Designing an antibody Fv against a TfoX N-terminal domain-containing protein

This site on a TfoX N-terminal domain-containing protein from Bacteroidota mixes nonpolar side chains with glutamates, lysines and amides, mostly on helices. A binder has to cover the greasy parts without leaving the neighbouring polar groups cut off from both water and hydrogen-bonding partners.

Target sequence: MAYDEDLEKRLDAALNVFQKSISNYLSKKKMFGGLAIMYKGKMTVGIVKNDLMVRVVEGKMKDILKMDSVRPMDFTNRPLKEFIYVSSDGFKTEEELQNWIELGIEHAQNKLKQ

Starting Fv: VH: QVQLQESGPGLVKPSETLSLTCTVSGFPVFLQRWHWVRQAPGKGLEWLGVIDTSSSSEYNTPFTSRLTISVDTSKNQFSLKLSSVTAADTAVYYCARKRIVYGLHWGQGTLVTVSS VL: EIVLTQSPDFQSVTPKEKVTITCRASQSVIDSLHWYQQKPDQSPKLLIKHATTLQSGIPSRFSGSGSGTDFTLTINSLEAEDAATYYCQQGLDDTLTFGQGTKLEIK

Structure prediction before any mutation:
Amino acid sequence: MAYDEDLEKRLDAALNVFQKSISNYLSKKKMFGGLAIMYKGKMTVGIVKNDLMVRVVEGKMKDILKMDSVRPMDFTNRPLKEFIYVSSDGFKTEEELQNWIELGIEHAQNKLKQ
Amino acid sequence: QVQLQESGPGLVKPSETLSLTCTVSGFPVFLQRWHWVRQAPGKGLEWLGVIDTSSSSEYNTPFTSRLTISVDTSKNQFSLKLSSVTAADTAVYYCARKRIVYGLHWGQGTLVTVSS
Amino acid sequence: EIVLTQSPDFQSVTPKEKVTITCRASQSVIDSLHWYQQKPDQSPKLLIKHATTLQSGIPSRFSGSGSGTDFTLTINSLEAEDAATYYCQQGLDDTLTFGQGTKLEIK
């Protein structure tokens, strides 16, 4: 197992409380090393090891990266402009986890307008 | 625990600008979309507009020429300015946070009276 | 533009009675319909989210039902403290639409 299965259960539970106008278009995509949640085919959030991976609109990245539990995703030593990792200290509560999922959905909705 | 508190003058003269501020506690203002709603005495609820710090604001059609919503991330506040007010703008003004997960989280509301 | 129409506008009720309030949307909002209670001089208070889900701390005598365009708020055994105005609200998109309100008074 390459990702936290207890976090997957928490994520599944959080997605179930979203209104059907959102949840009807969510799907789960398992990948080597992780899990991603797709909204109308666009990645929103995911799990990589013990961290939450979140896609965030570029305009919010500067302020979000100031948060203690957040770090940029930089596979090649160059940060990706719209991806972050959130450590478990950043989603201790279900409300915090829901907030991150909403940001990922916002990104997907924004991409769909383009 | 997220809390919203409206503040500003309770009395505004006709033709002047109504200005209100919503102070947000317990949550960063830049992470969510923020709304203003009002309720004239004896009337129903009227949506005024929304702001997202990463994108432009959107206003209800009757207000597009008079309404400005803005955000101050350093003070964790967002604000309303409604220009050229008349007695018809007398109302209780609410700030609110909309969540995809559930309905609105409302402030306490503040009465603004437009009178000479 | 989504329009929400509540019925009735006003109802005078006796304690312990069952009260039903309806909200009709001009087009489907799926389950994105919320119910609020507003007492005089107070902000609206969330009762029911997503058409059927009771908000934490709300008495179980309140329930919601429906989906699509037709929604109902039910108070199974009315108490005197339930005298208030009730609003439905759709949250399907980034705009907000409210029903016109239903005022409940105690006989």

All structures and binding changes here are computer predictions, with nothing measured in a lab. Binder residues are marked VH or VL, and unmarked residues belong to the target. Numbering runs sequentially along each chain.

1. Is the VH S54N candidate predicted to hold the target as well as the starting design does? Yes, about as well. In CDR-H2, serine and asparagine both rest against G59 and K60, so the larger amide appears to add little. The starting design remains the best design so far.

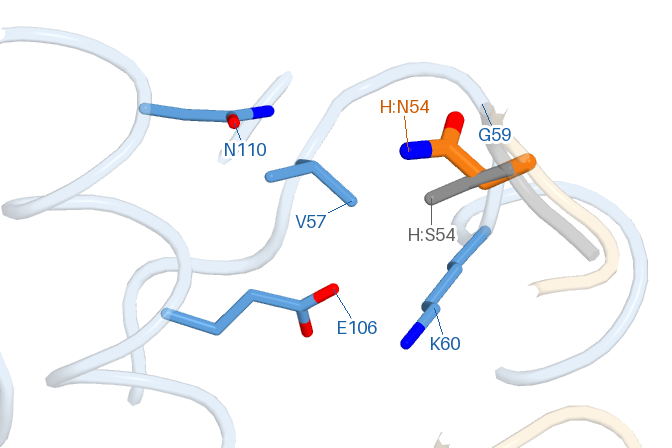
VH S54N, with the old side chain in gray, the new one in orange, and target residues including G59, K60 and E106 in blue. Throughout, dashed lines are the polar contacts of just the one model drawn; a bond that most other predictions lack is treated as absent in the text.

2. What happens to predicted affinity when VH R99T/I100L is introduced? It rises. In CDR-H3, VH R99 forms salt bridges with E95 and E102 and a hydrogen bond to N99, whereas threonine only grazes E102. VH L100 keeps the isoleucine's contacts with F18, I22 and E102 and reaches I105, while its backbone hydrogen-bonds to E102 and to the Q19 backbone. The better fit may outweigh the lost charge pairs, though this candidate cannot separate the replacements. Both are carried forward.

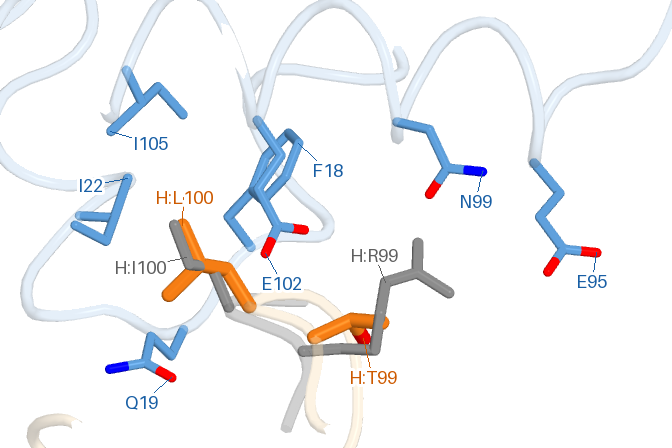
VH R99T/I100L with target F18, Q19, I22, E95, N99, E102 and I105.

3. Is modelled binding worse or better with VH V101F and VL D31L? Far worse. The phenylalanine in CDR-H3 adds A14 and I101 to the valine's contacts with V17, F18 and Q98. In CDR-L1, VL D31 lies against K20 and hydrogen-bonds to its backbone, but leucine finds no lasting partner. VH L100 also loses its backbone bond with Q19, although VH R97 gains a bond to N99. Extra nonpolar contact apparently fails to offset these losses, and the pair is dropped.

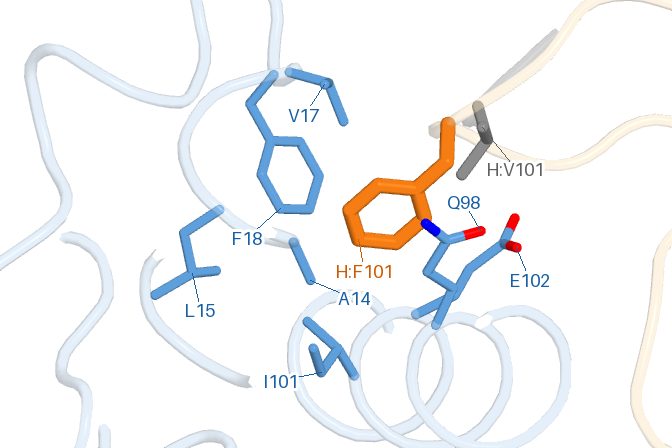
VH V101F with target residues including A14, V17, F18, Q98 and I101.

4. Is the candidate with VH R33Y and VL G91H expected to hold on as well as the best design so far? No, it holds on less well in the prediction. VH R33 in CDR-H1 hardly reaches E106, while tyrosine leans on it and forms a hydrogen bond, and the bond from VH S54 to E106 disappears. In CDR-L3, histidine turns a glancing contact with Q19 into a fuller one. These contacts do not readily explain the decline. Neither replacement is kept.

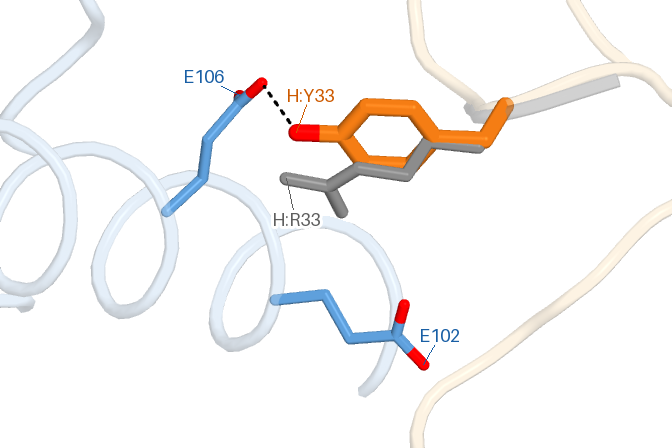
VH R33Y with target E102 and E106.

5. How does computed affinity respond to VH L31F? It rises. The leucine in CDR-H1 touches I64 and L103. Phenylalanine gives up I64 but spreads across M67, N99, W100 and L103, and the neighbouring VH F30 gains a backbone hydrogen bond to K60. A broad ring probably covers this largely nonpolar patch better. The replacement joins the best design so far.

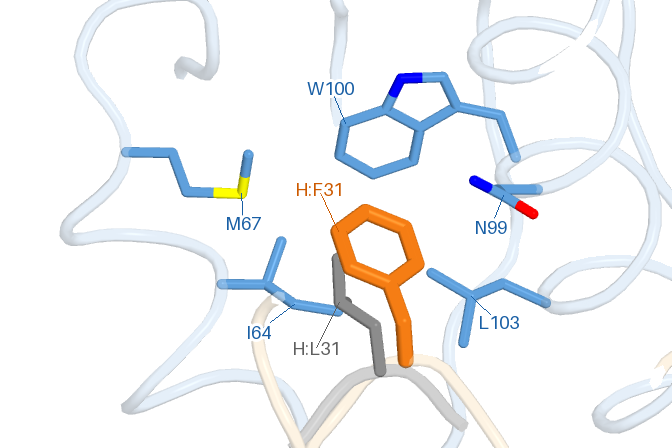
VH L31F with target I64, M67, N99, W100 and L103.

6. Is predicted binding worse or better with VH D52N and VL D31E? Neither; it is about unchanged. In CDR-H2, asparagine removes a negative charge close to E106 and hydrogen-bonds to K60 and E106. VL E31 stays against K20 but lacks the aspartate's bond to its backbone. A gain and a loss may cancel, or both effects may be small. The pair is not adopted.

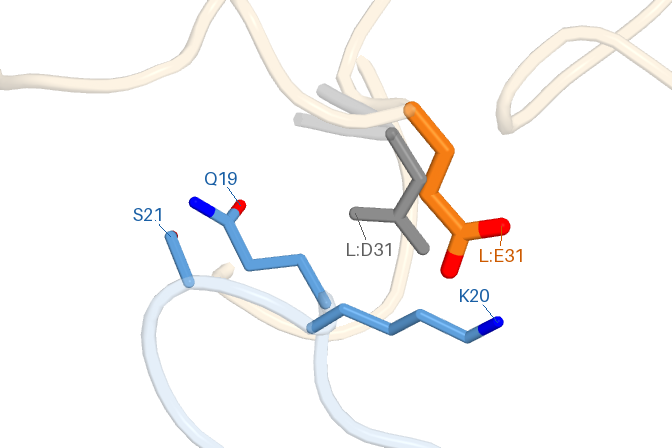
VL D31E with target Q19, K20 and S21.

7. Does the VH F27D/R97P candidate keep its predicted hold on the target? No, it holds on far less well. VH F27 in CDR-H1 rests on N99, whereas aspartate merely brushes M67. Proline in CDR-H3 removes the salt bridge from VH R97 to E95 and may also constrain the loop. The binder shifts, so that VH V29 meets K60 and I64 while VH F30 loses K60, D63 and I64. Either replacement could be responsible, and both are discarded.

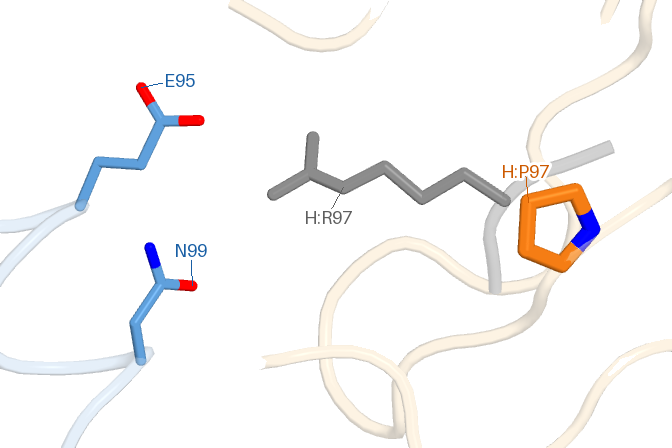
VH R97P with target E95 and N99.

8. What happens to modelled affinity with VL H50F? It holds steady. Either ring at this CDR-L2 position lies against Q19, which suggests that the histidine's polar atoms contribute little in this design. VL H50 stays.

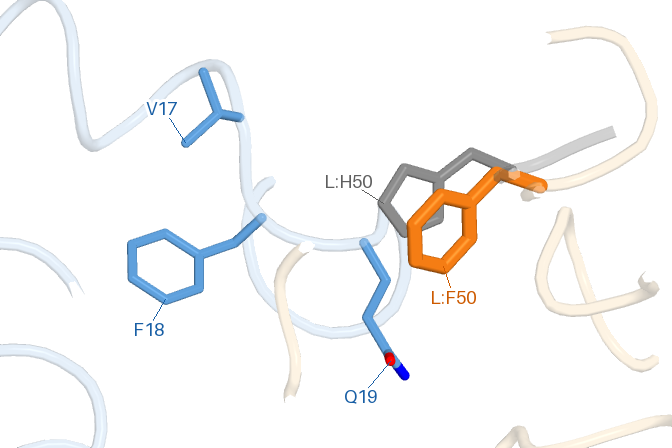
VL H50F with target V17, F18 and Q19.

9. Is binding predicted to be worse or better with VH V101S? Better. Valine touches V17, F18 and Q98. Serine still meets V17 and F18, and now hydrogen-bonds to Q98. A small hydroxyl-bearing side chain seems to suit this boundary between nonpolar residues and an amide. The replacement is carried forward.

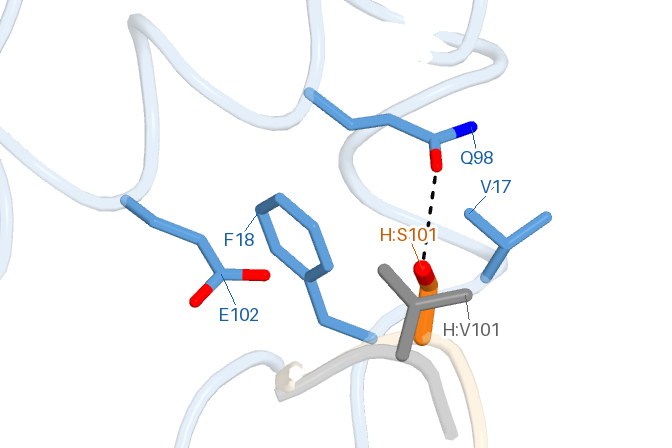
VH V101S with target V17, F18, Q98 and E102.

10. Is the VL D31R/G91A candidate expected to hold the target as well as the best design so far? No, its predicted hold is much weaker. Arginine loses the aspartate's contact with K20, perhaps because a long positive side chain fits poorly beside a lysine. The backbone of VL G91 by now hydrogen-bonds to Q19, and alanine loses that bond. Further away, VH R97 trades its salt bridge with E95 for one with E102, VH R33 also pairs with E102, and VH F31 leaves M67. The cost cannot be assigned to one replacement, and neither is kept.

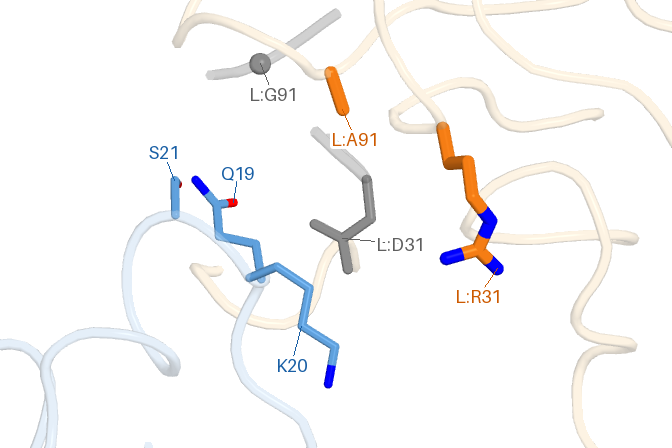
VL D31R/G91A with target Q19, K20 and S21.

11. What happens to predicted affinity when VH L100I is introduced? It falls sharply. Isoleucine still meets F18, I22 and E102 and also touches I105, but the leucine's contact with Q19 and its backbone bonds to Q19 and E102 are gone. Next door, VH S101 loses V17 and its bond to Q98. Isoleucine branches closer to the main chain, which may keep the loop from settling into its hydrogen-bonding position. This reversal isolates the value of leucine in the current design, and VH L100 stays.

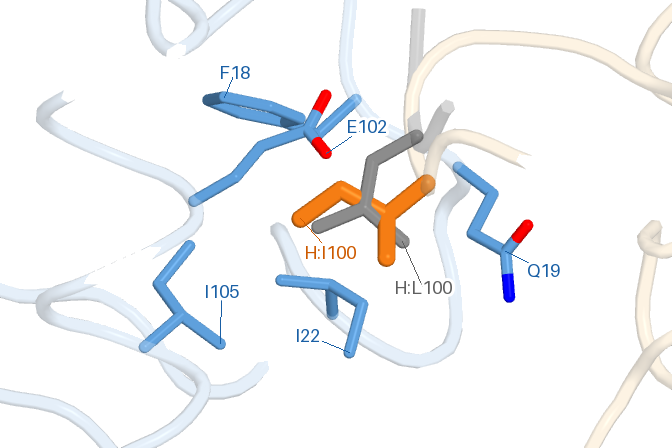
VH L100I with target F18, Q19, I22, E102 and I105.

12. Is computed binding worse or better with VL D31E alone? Far worse. Glutamate keeps the charge, the contact with K20 and the bond to its backbone. The losses lie elsewhere: VH L100 no longer rests against Q19, the VL G91 backbone loses its bond to Q19, and VH R97 loses its bond to N99. The longer side chain may reach K20 only by displacing the binder slightly. Candidate 6 tolerates it, but lacks that K20 bond and has VH N52 and VH V101, so the cost seems to depend on context. Aspartate is retained.

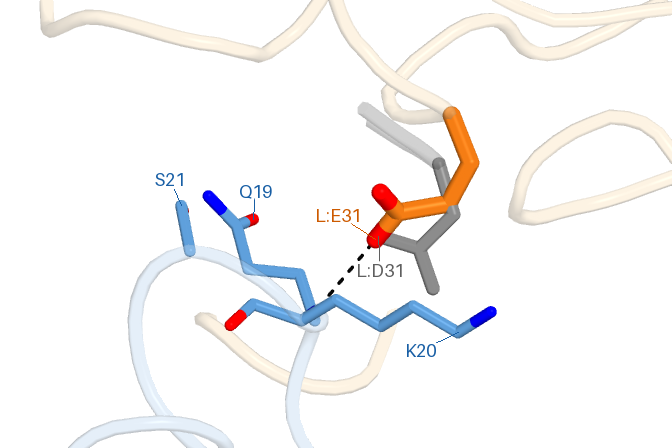
VL D31E with target Q19, K20 and S21.

13. Is the VH Q32H candidate predicted to hold on as well as the best design so far? Yes, about as well. Histidine in CDR-H1 preserves the glutamine's hydrogen bond to N99, adds one to E102 and sits against both residues. Meanwhile VH R97 loses its bond to N99, which may offset the gain. VH Q32 stays.

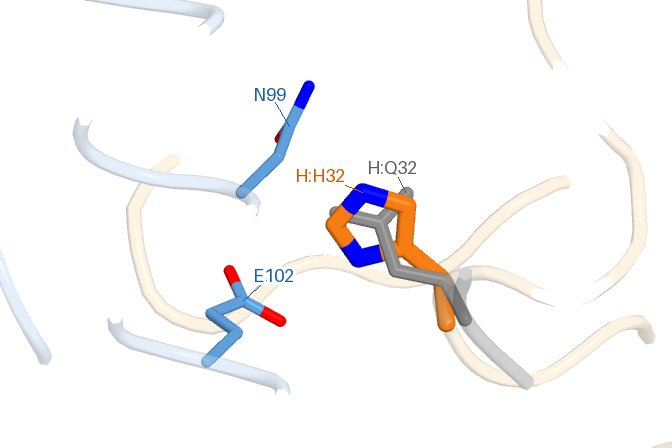
VH Q32H with target N99 and E102.

14. How does modelled affinity change with VH D52E and VL D31W? It falls steeply. VH D52, though close to the like-charged E106, forms a salt bridge with K60, while glutamate makes no stable contact. Tryptophan lies against K20 without bonding to its backbone. VL I30 also loses S21, and VL S32 and VL G91 lose their bonds to Q19. The bulky ring may unsettle the VL loops, but the missing salt bridge could matter too. Both replacements are dropped.

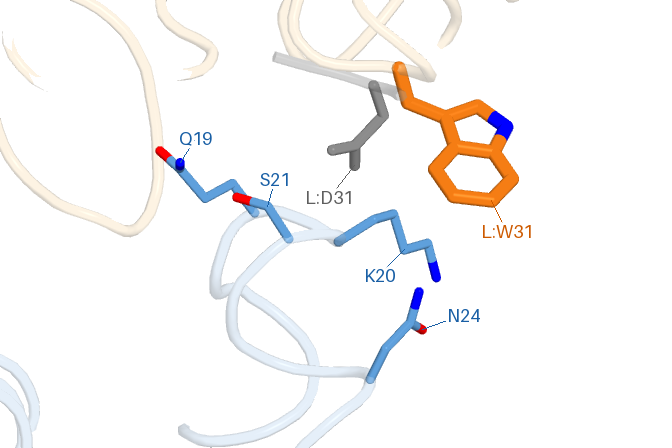
VL D31W with target Q19, K20, S21 and N24.

15. Is predicted binding worse or better with VH F31V? Far worse. Phenylalanine spans M67, N99, W100 and L103, but valine reaches only L103, and VL L92 loses a backbone bond to Q19. Together with candidate 5, this suggests that the patch rewards a side chain broad enough to cover it. Phenylalanine is kept.

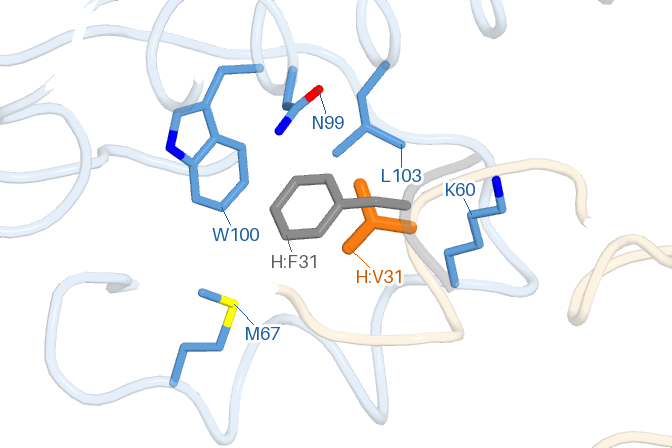
VH F31V with target K60, M67, N99, W100 and L103.

The best design overall is candidate 9, which carries VH L31F/R99T/I100L/V101S and an unchanged VL. It is predicted to bind far better than the starting design, and its interface is modelled with confidence.

Final Fv: VH: QVQLQESGPGLVKPSETLSLTCTVSGFPVFFQRWHWVRQAPGKGLEWLGVIDTSSSSEYNTPFTSRLTISVDTSKNQFSLKLSSVTAADTAVYYCARKTLSYGLHWGQGTLVTVSS VL: EIVLTQSPDFQSVTPKEKVTITCRASQSVIDSLHWYQQKPDQSPKLLIKHATTLQSGIPSRFSGSGSGTDFTLTINSLEAEDAATYYCQQGLDDTLTFGQGTKLEIK

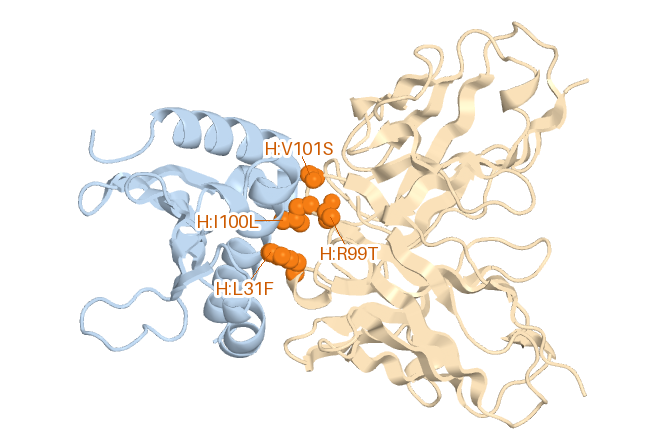
The whole final complex, with the target in pale blue, the binder in pale orange and the side chains that differ from the start as orange spheres.

Against this target, the predictions favor nonpolar anchors supported by well-placed hydrogen bonds. VH 31 does best with an aromatic ring over M67, N99, W100 and L103. VH 100 calls for leucine against F18 and I22, with its backbone bonded to Q19 and E102, and VH 101 for a small polar side chain that bonds to Q98. Threonine at VH 99 accompanies them but is never tested alone.

The favored design also keeps a short aspartate at VL 31 for the K20 backbone. Phenylalanine at VH 27 on N99, aspartate at VH 52 near K60, arginine at VH 97 near E95 and glycine at VL 91 beside Q19 look worth preserving, although that evidence comes only from paired replacements. VH 32, VH 54 and VL 50 tolerate the alternatives tried without benefiting. The predictions argue against valine at VH 31, isoleucine at VH 100 and larger side chains at VL 31. Even a conservative replacement deserves caution if it disturbs the hydrogen bonds around Q19 and K20.